A nanobody against bacterial ribosomal protein bL21

The binder, a 113-residue nanobody, covers a patch of the large ribosomal subunit protein bL21 made mostly of β-strands and their adjoining loops. The surface mixes nonpolar side chains with charged ones of both signs. All structures and binding outcomes described here come from a structure prediction model, and none has been measured.

Target sequence: MSYAIIETGGKQYRVEVGRFYDVELLEAEPDSKLTIDKVLFANLDGDISIGQPIVDNASVEVTVLRHLKAKKVIVYKMRPKKKTRRKNGHRQPLSRIMVEAINLSGKAA

Starting nanobody: QVQLQESGGGLVQPGGSLRLSCAASGTIASIDSLGWYRQAPGKERELVASIYKDGEAYYAESVEGRFTISRDNVKNTLYLQMNSLKPEDTAMYYCRDYDSQSWGQGTQVTVSS

The predicted pose of the binder on its target:
């Protein structure tokens, strides 16, 4: 099984080829192709590469599908009588990406 | 590697339906991710829908609610059910095996009155 751990927007994502993911907003138009070079870990059919902190010569090709806002997140509400902590929801701008390929030194998955 | 062959395209009126099929020369049960793309004249190839082996599916905004992707691992076939077709859906449709990066030869869908 092939997958990689990438970092973008200060967050890490475990990605597999042919799946979509919602990541921190990217500066690309929908239908644009991007290459993500911050690869922390890669497994290409059992060929494991571990970054220290980044795997050299690794990249993940993606297509930006659309931009969206994350669902409202309410973690905890706080009120005096009910002892509930309330955190107002906020919606992070996100980009939905399709993972097209995981490359390592000329190999792709 | 895997050879893919699309079928089921044709000429249809707006509002009509078509079901595309993509037959694989090998077993698709071991393929994690499969998808349908389309390319209209003068445009780049774009993702229409994809499906993972657990049945999780993605749809492009322009087709969501109208198209349904499915896979039948017993029949070794990927499907795209296209309902409420519009002229904008006119394109060559390709199936893709993400694991092997293989594409089919395409099947033409034409939606016009």
């Amino acid at each position: 099984m092939s997958y990689a751990i990438i970092e973008t927007g200060g967050k890490q994502y475990r990605v597999e080829v042919g799946r979509f993911y919602d990541v921190e907003l990217l500066e690309a138009e929908p239908d644009s192709k991007l290459t993500i070079d911050k690869v922390l870990f890669a497994n290409l059919d059992g060929d494991i590469s571990i970054g220290q902190p980044i795997v050299d010569n690794a990249s993940v090709e993606v297509t930006v599908l659309r931009h969206l806002k994350a669902k409202k997140v309410i973690v905890y509400k706080m009120r005096p009588k009910k002892k509930t902590r309330r955190k107002n929801g906020h919606r992070q701008p996100l980009s939905r990406i399709m993972v097209e390929a995981i490359n390592l030194s000329g190999k792709a998955a | 590697q895997v050879q893919l062959q699309e079928s089921g395209g044709g000429l249809v009126q707006p509002g009509g339906s078509l079901r595309l099929s993509c037959a694989a020369s090998g077993t698709i049960a071991s393929i994690d991710s499969l998808g349908w793309y389309r390319q209209a004249p003068g445009k780049e190839r774009e993702l229409v829908a994809s499906i993972y082996k657990d049945g999780e599916a993605y749809y492009a905004e322009s087709v969501e609610g109208r198209f349904t992707i499915s896979r039948d691992n017993v029949k070794n076939t990927l499907y795209l059910q296209m309902n409420s077709l519009k002229p904008e859906d006119t394109a060559m449709y390709y199936c893709r095996d993400y694991d092997s990066q293989s594409w089919g030869q395409g099947t033409q869908v034409t939606v016009s009155s």

Residues are numbered sequentially along each chain, without an antibody numbering scheme. At the outset, the binder's Ser33 in CDR1 and Tyr98 in CDR3 meet target Gly18, with Tyr98 also reaching target Val17 and Met98. From CDR2, Tyr52 and Glu56 engage target Arg19, while Tyr58 covers target Phe20 and Leu65. The binder's Arg96 and framework Tyr37 converge on target Glu100, and its framework Leu47 and Glu61 lie against target Met98 and Arg66, respectively. Each design below is made from the incumbent, the best so far, and compared with it. Every swap is in the binder.

1. The swap p.Arg96Gly, in CDR3, is predicted to weaken binding. The arginine forms a salt bridge with target Glu100, and glycine has no side chain to offer that carboxylate. The model cannot place the variant reliably, so there are no new contacts to inspect, but the missing charge pair is the likely cause. Glycine may also loosen the base of the loop. The starting design remains the incumbent.

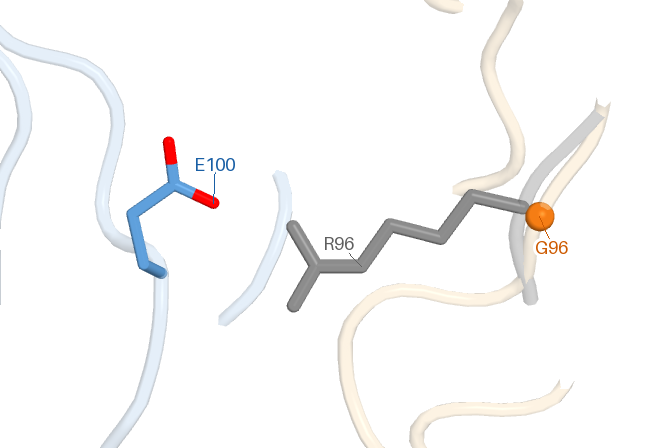
The p.Arg96Gly swap near target Glu100, overlaid on the incumbent's pose, with the old side chain gray, the new residue orange and the target blue. Throughout, dashed lines are the polar contacts of just the one model drawn; the text goes by what most predictions agree on, which may be fewer bonds.

2. With p.Ser30Asn in CDR1, predicted affinity is essentially unchanged. Neither serine nor asparagine keeps up a contact with the target. Exchanging one small polar residue for another away from the interface would be expected to matter little, and the swap is not kept.

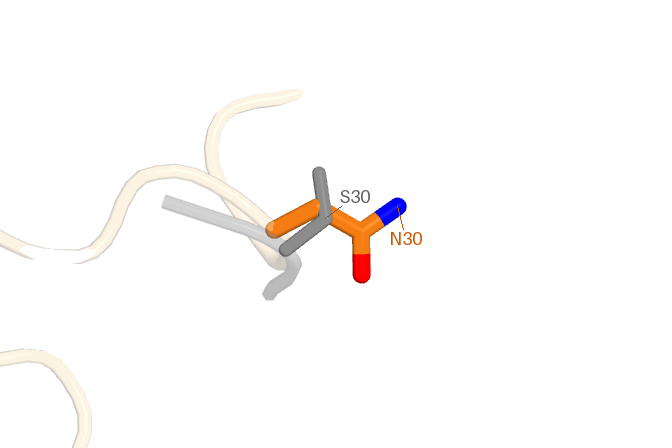
The p.Ser30Asn swap, with no target residue near enough to draw.

3. A design combining p.Asp32Leu and p.Ser33Arg, both in CDR1, underperforms in silico. Asp32 has no lasting partner on the target, whereas Ser33 sits against target Gly18 and hydrogen bonds to its backbone. The variant has no trustworthy pose. An arginine may be too long for such a close approach, and would bring positive charge near target Arg19, but the leucine could also disturb the loop. Both swaps are dropped.

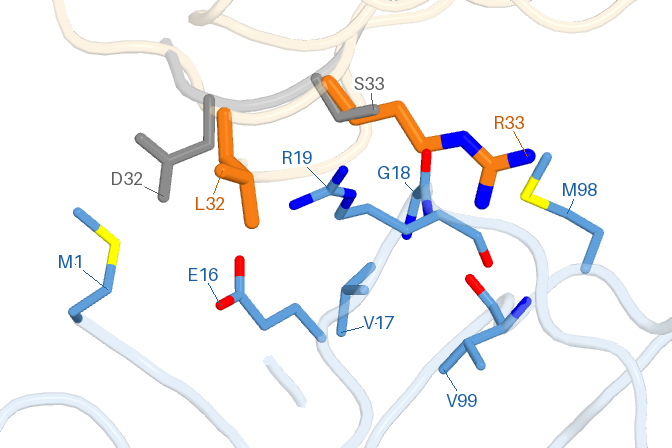
The p.Asp32Leu and p.Ser33Arg swaps on the incumbent's pose, with target residues including Glu16, Val17, Gly18, Arg19 and Met98.

4. Predicted affinity falls with p.Tyr98Glu in CDR3. The tyrosine ring lies across target Val17, Gly18 and Met98, a largely nonpolar spot where the glycine leaves room for a flat side chain. With glutamate, the model finds no convincing arrangement of the complex. Presumably the ring's coverage is missed, and a carboxylate is costly to bury here, especially near target Glu100. Tyr98 stays.

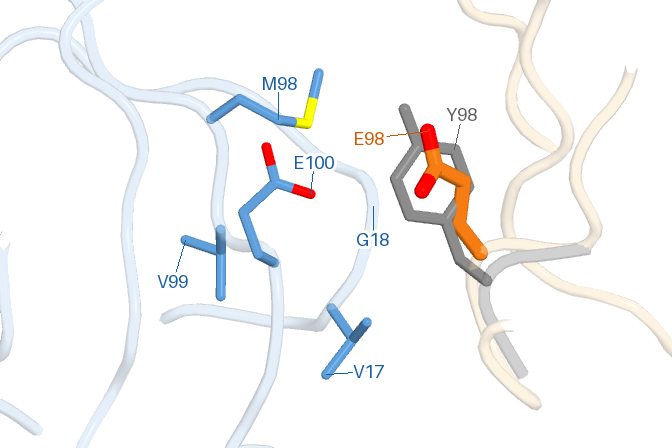
The p.Tyr98Glu swap on the incumbent's pose, beside target Val17, Gly18, Met98, Val99 and Glu100.

5. Together, p.Glu56Lys in CDR2 and p.Arg96Leu in CDR3 are predicted to weaken binding. Both original residues make salt bridges, Glu56 with target Arg19 and Arg96 with target Glu100. Lysine would turn the first attraction into a repulsion, and leucine cannot supply the second. The variant's placement is too uncertain to read, and the loss cannot be divided between the swaps. Neither is retained.

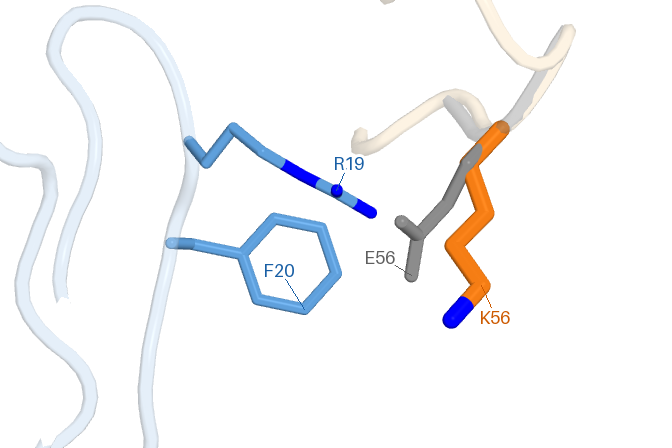
The p.Glu56Lys swap on the incumbent's pose, with target Arg19 and Phe20.

6. The design carrying p.Tyr59Asn, in CDR2, outperforms the incumbent in silico. Tyr59 makes no persistent contact with the target, and the asparagine only grazes target Arg66. So faint a contact does not explain the gain, although the smaller residue might let this stretch of backbone settle differently. The design becomes the incumbent, and Asn59 is carried forward.

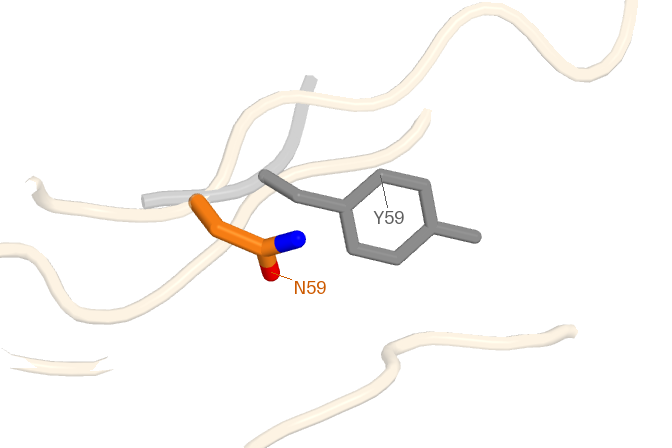
The p.Tyr59Asn swap, with no target residue within drawing distance.

7. Pairing p.Tyr52Phe in CDR2 with p.Tyr98Ser in CDR3 makes predicted affinity fall. Tyr52 rests against target Arg19, and Tyr98 covers target Val17, Gly18 and Met98. The model gives no dependable pose for the pair. Phenylalanine removes only a hydroxyl while serine removes a whole ring, so position 98 is the more natural suspect, though neither swap is tested alone. Both tyrosines remain.

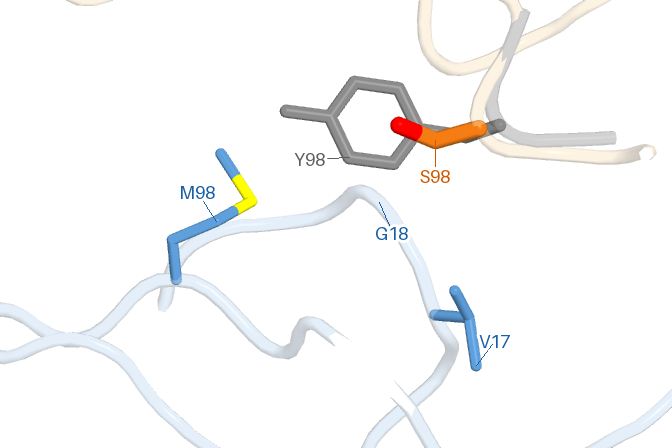
The p.Tyr98Ser swap on the incumbent's pose, next to target Val17, Gly18 and Met98.

8. In CDR2, p.Tyr58Met is predicted to strengthen binding. In the incumbent, the tyrosine touches target Phe20, Leu65 and Arg96, and methionine keeps the same partners. The new contacts are on neighbouring binder residues: Tyr52 now leans on target Phe20 and hydrogen bonds to its backbone, and the backbone of Asn59 hydrogen bonds to target Arg66. A flexible, unbranched side chain plausibly fits this greasy patch better than a rigid ring and lets the rest of CDR2 draw closer. Met58 joins Asn59 in the new incumbent.

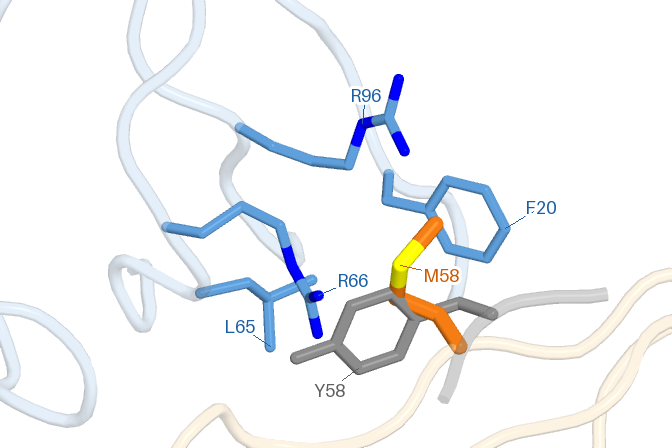
The p.Tyr58Met swap among target Phe20, Leu65, Arg66 and Arg96.

9. The combination of p.Ser50Trp in CDR2 and p.Tyr98Asp in CDR3 underperforms by a wide margin in silico. Ser50 just brushes target Phe20 and Met98, while Tyr98 lies against target Gly18 and Met98. No credible complex emerges for the variant. Tryptophan may overfill the space around the serine, and aspartate puts a short, charged group where a ring was. Either could account for the result, and both are discarded.

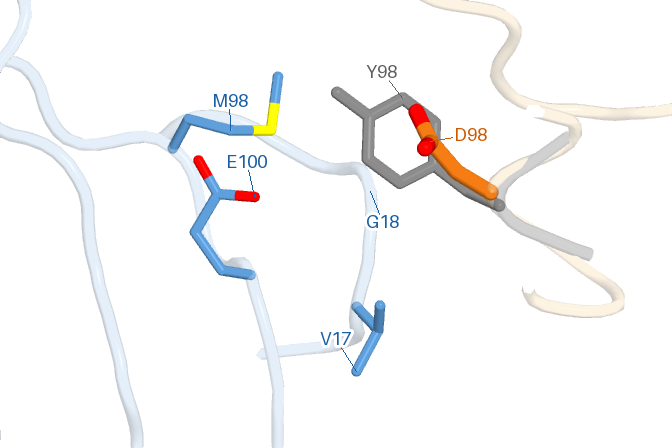
The p.Tyr98Asp swap on the incumbent's pose, with target Val17, Gly18, Met98 and Glu100.

10. When p.Arg96Gly is made in the present incumbent, predicted affinity falls sharply. The binder's arginine here holds target Glu100 through both a salt bridge and a hydrogen bond to its backbone. Glycine can make neither of those side-chain interactions, and again the model cannot settle on a pose. The changes in CDR2 evidently do not compensate, and Arg96 is kept.

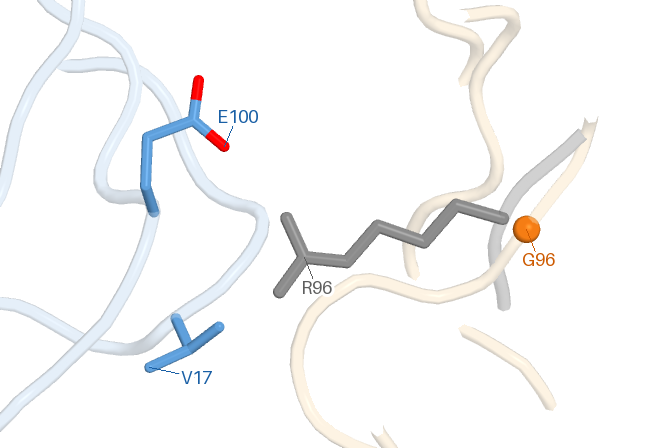
The p.Arg96Gly swap on the incumbent's pose, near target Val17 and Glu100.

11. The CDR3 swap p.Tyr98His is predicted to weaken binding. Histidine meets target Gly18 and Met98 just as tyrosine does, and the binder's Gln101 even gains contact with target Ala109, including a hydrogen bond to its backbone. The contacts alone therefore do not explain the decline. A smaller, more polar ring may preserve the pose while covering the nonpolar surface less well. The incumbent stands.

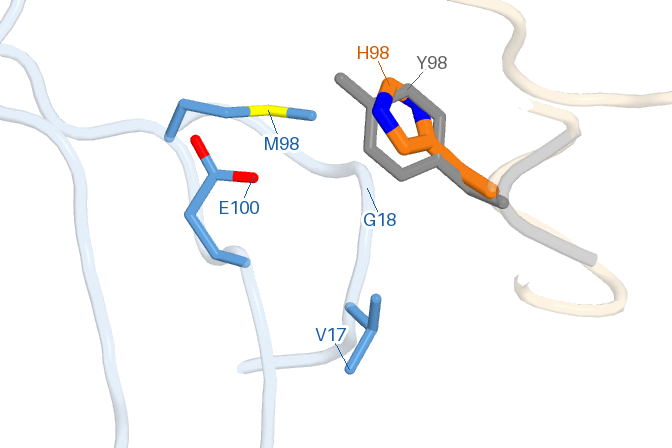
The p.Tyr98His swap beside target Val17, Gly18, Met98 and Glu100.

12. Predicted affinity rises with p.Tyr52Gln in CDR2. The tyrosine lies against target Arg19 and Phe20 and hydrogen bonds to the backbone of Phe20. Glutamine gives up that bond but stays in contact with Phe20 and hydrogen bonds to Arg19 instead. In the framework, the binder's Leu47 also picks up target Thr63. A slender amide seems well suited to a spot where a charged and an aromatic side chain meet. The incumbent now carries Gln52, Met58 and Asn59.

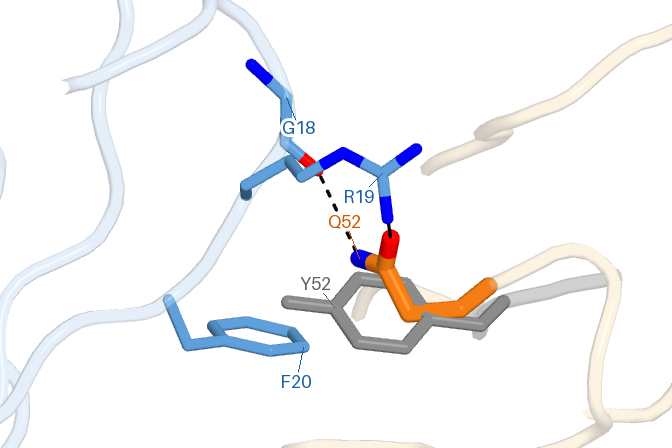
The p.Tyr52Gln swap with target Gly18, Arg19 and Phe20.

13. On this background, p.Arg96Gly underperforms severely in silico. This time there is a pose to examine, and the glycine is out of contact with the target: the salt bridge and backbone hydrogen bond to target Glu100 are gone. The binder's Glu44 also loses its salt bridge to target Lys33. Its Gln52 gains packing against target Arg19 and its Glu61 pairs with target Arg66, but these appear to be poor substitutes for the grip on Glu100. The swap is rejected.

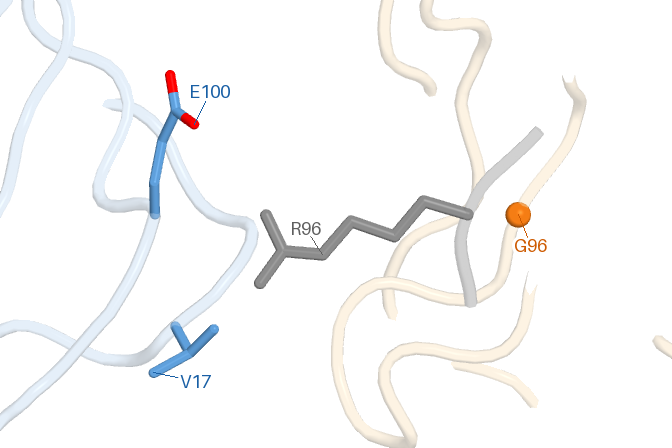
The p.Arg96Gly swap with target Val17 and Glu100.

14. Two CDR2 swaps, p.Ser50Arg and p.Asn59Gln, are together predicted to weaken binding greatly. Ser50 is by now nestled against target Phe20 and Met98, and Asn59 bonds through its backbone to target Arg66. The variant cannot be positioned with any assurance. Glutamine could in principle keep a backbone bond, so a long, charged arginine in a tight nonpolar space is the likelier problem, though it is not isolated. Neither swap goes forward.

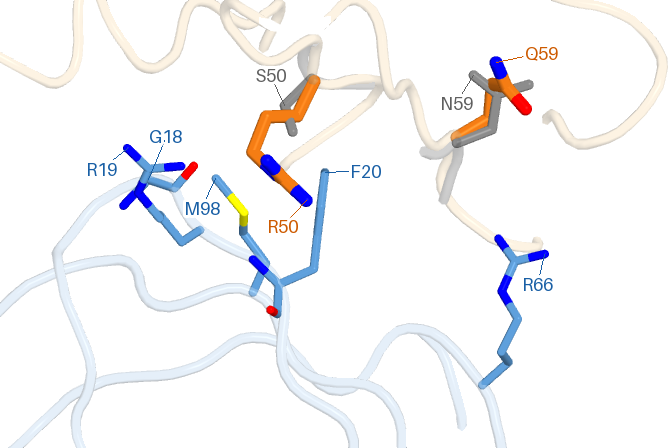
The p.Ser50Arg and p.Asn59Gln swaps on the incumbent's pose, with target Gly18, Arg19, Phe20, Arg66 and Met98.

15. With p.Ser50Tyr alone, predicted affinity falls steeply. The tyrosine keeps serine's contacts with target Phe20 and Met98 and extends to target Gly18, hydrogen bonding to its backbone. Meanwhile, the binder's Gln52 loses its hydrogen bond to target Arg19. The ring probably wins its extra contacts by crowding its neighbours, a reminder that touching more of the target need not mean fitting it better. Ser50 stays.

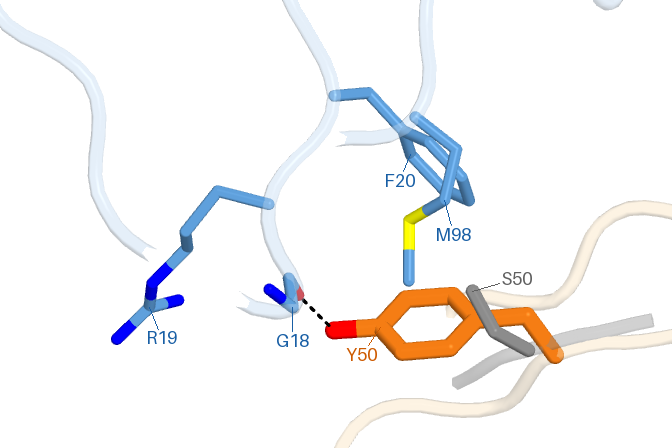
The p.Ser50Tyr swap among target Gly18, Arg19, Phe20 and Met98.

16. Made by itself, p.Tyr98Asp is predicted to weaken binding drastically. The tyrosine spans target Val17, Gly18 and Met98, and with aspartate the model loses any clear placement of the binder. As with glutamate, an acid seems a poor match for this nonpolar surface. This swap alone could thus have accounted for design 9, which therefore says little about tryptophan at position 50. The incumbent is unchanged.

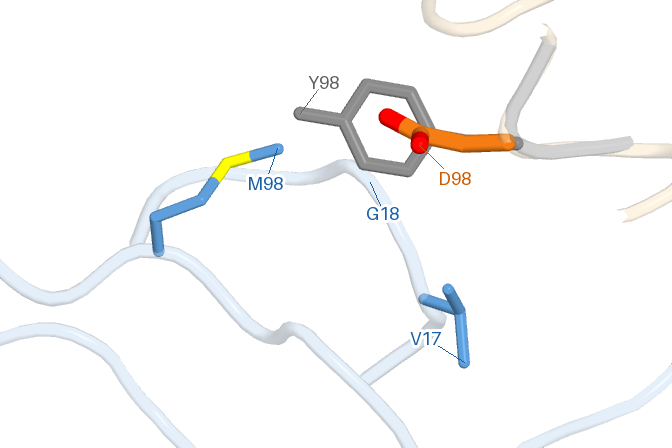
The p.Tyr98Asp swap on the incumbent's pose, beside target Val17, Gly18 and Met98.

17. A design with p.Ser50Asn in CDR2 and p.Gln101Asn in CDR3 outperforms the incumbent in silico. Asn50 lies against target Phe20 and Met98, as serine does, while neither residue at position 101 holds a contact with the target. Asparagine may fill the space at position 50 a little more fully without tyrosine's bulk, but the unchanged partners give no clear explanation, and neither swap can be credited alone. Both are kept.

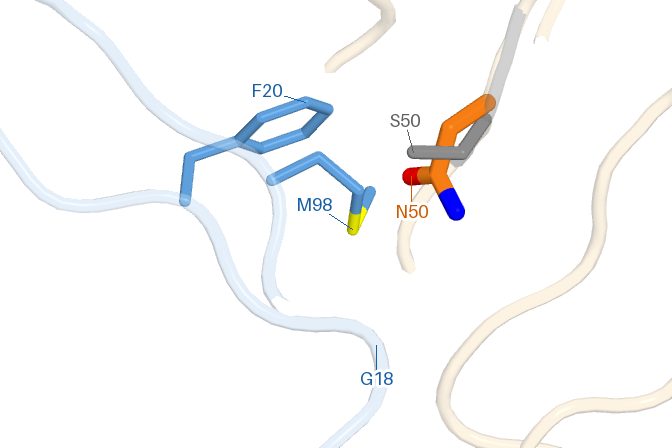
The p.Ser50Asn swap with target Gly18, Phe20 and Met98.

Design 17 is the best overall, carrying p.Ser50Asn, p.Tyr52Gln, p.Tyr58Met, p.Tyr59Asn and p.Gln101Asn. It far outperforms the starting nanobody in silico, although its modelled interface is only moderately confident.

Final nanobody: QVQLQESGGGLVQPGGSLRLSCAASGTIASIDSLGWYRQAPGKERELVANIQKDGEAMNAESVEGRFTISRDNVKNTLYLQMNSLKPEDTAMYYCRDYDSNSWGQGTQVTVSS

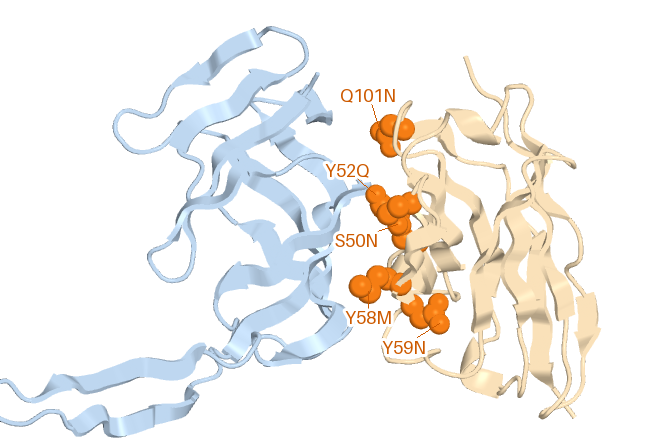
The whole final complex, with the target pale blue, the binder pale orange and the side chains that differ from the start shown as orange spheres.

For this target, the predictions favor two anchors in the binder's CDR3: an arginine at 96 to hold target Glu100, supported by framework Tyr37, and a tyrosine at 98 over target Val17, Gly18 and Met98. In CDR2 they favor a compact, neutral residue at 50 against target Phe20 and Met98, a glutamine at 52 bonding to target Arg19 and the Gly18 backbone, and a flexible methionine at 58 against target Phe20, Leu65 and Arg96. Asparagine is preferred to tyrosine at 59, where the bond to target Arg66 comes from the backbone.

The final model also keeps the binder's small Ser33 against target Gly18 and its Leu47 against target Thr63 and Met98. Polar framework contacts line the edge, with binder Glu44 and Arg45 meeting target Lys33, Glu61 and Ser62 meeting target Asp31, and Glu64 meeting target Arg66, though no swap tests these directly. The predictions argue against removing the binder's Arg96, replacing its Tyr98 with an acid or a smaller residue, and putting a bulky side chain at 50. Positive charges at 33 and 56 also look unpromising, but that evidence comes only from paired swaps.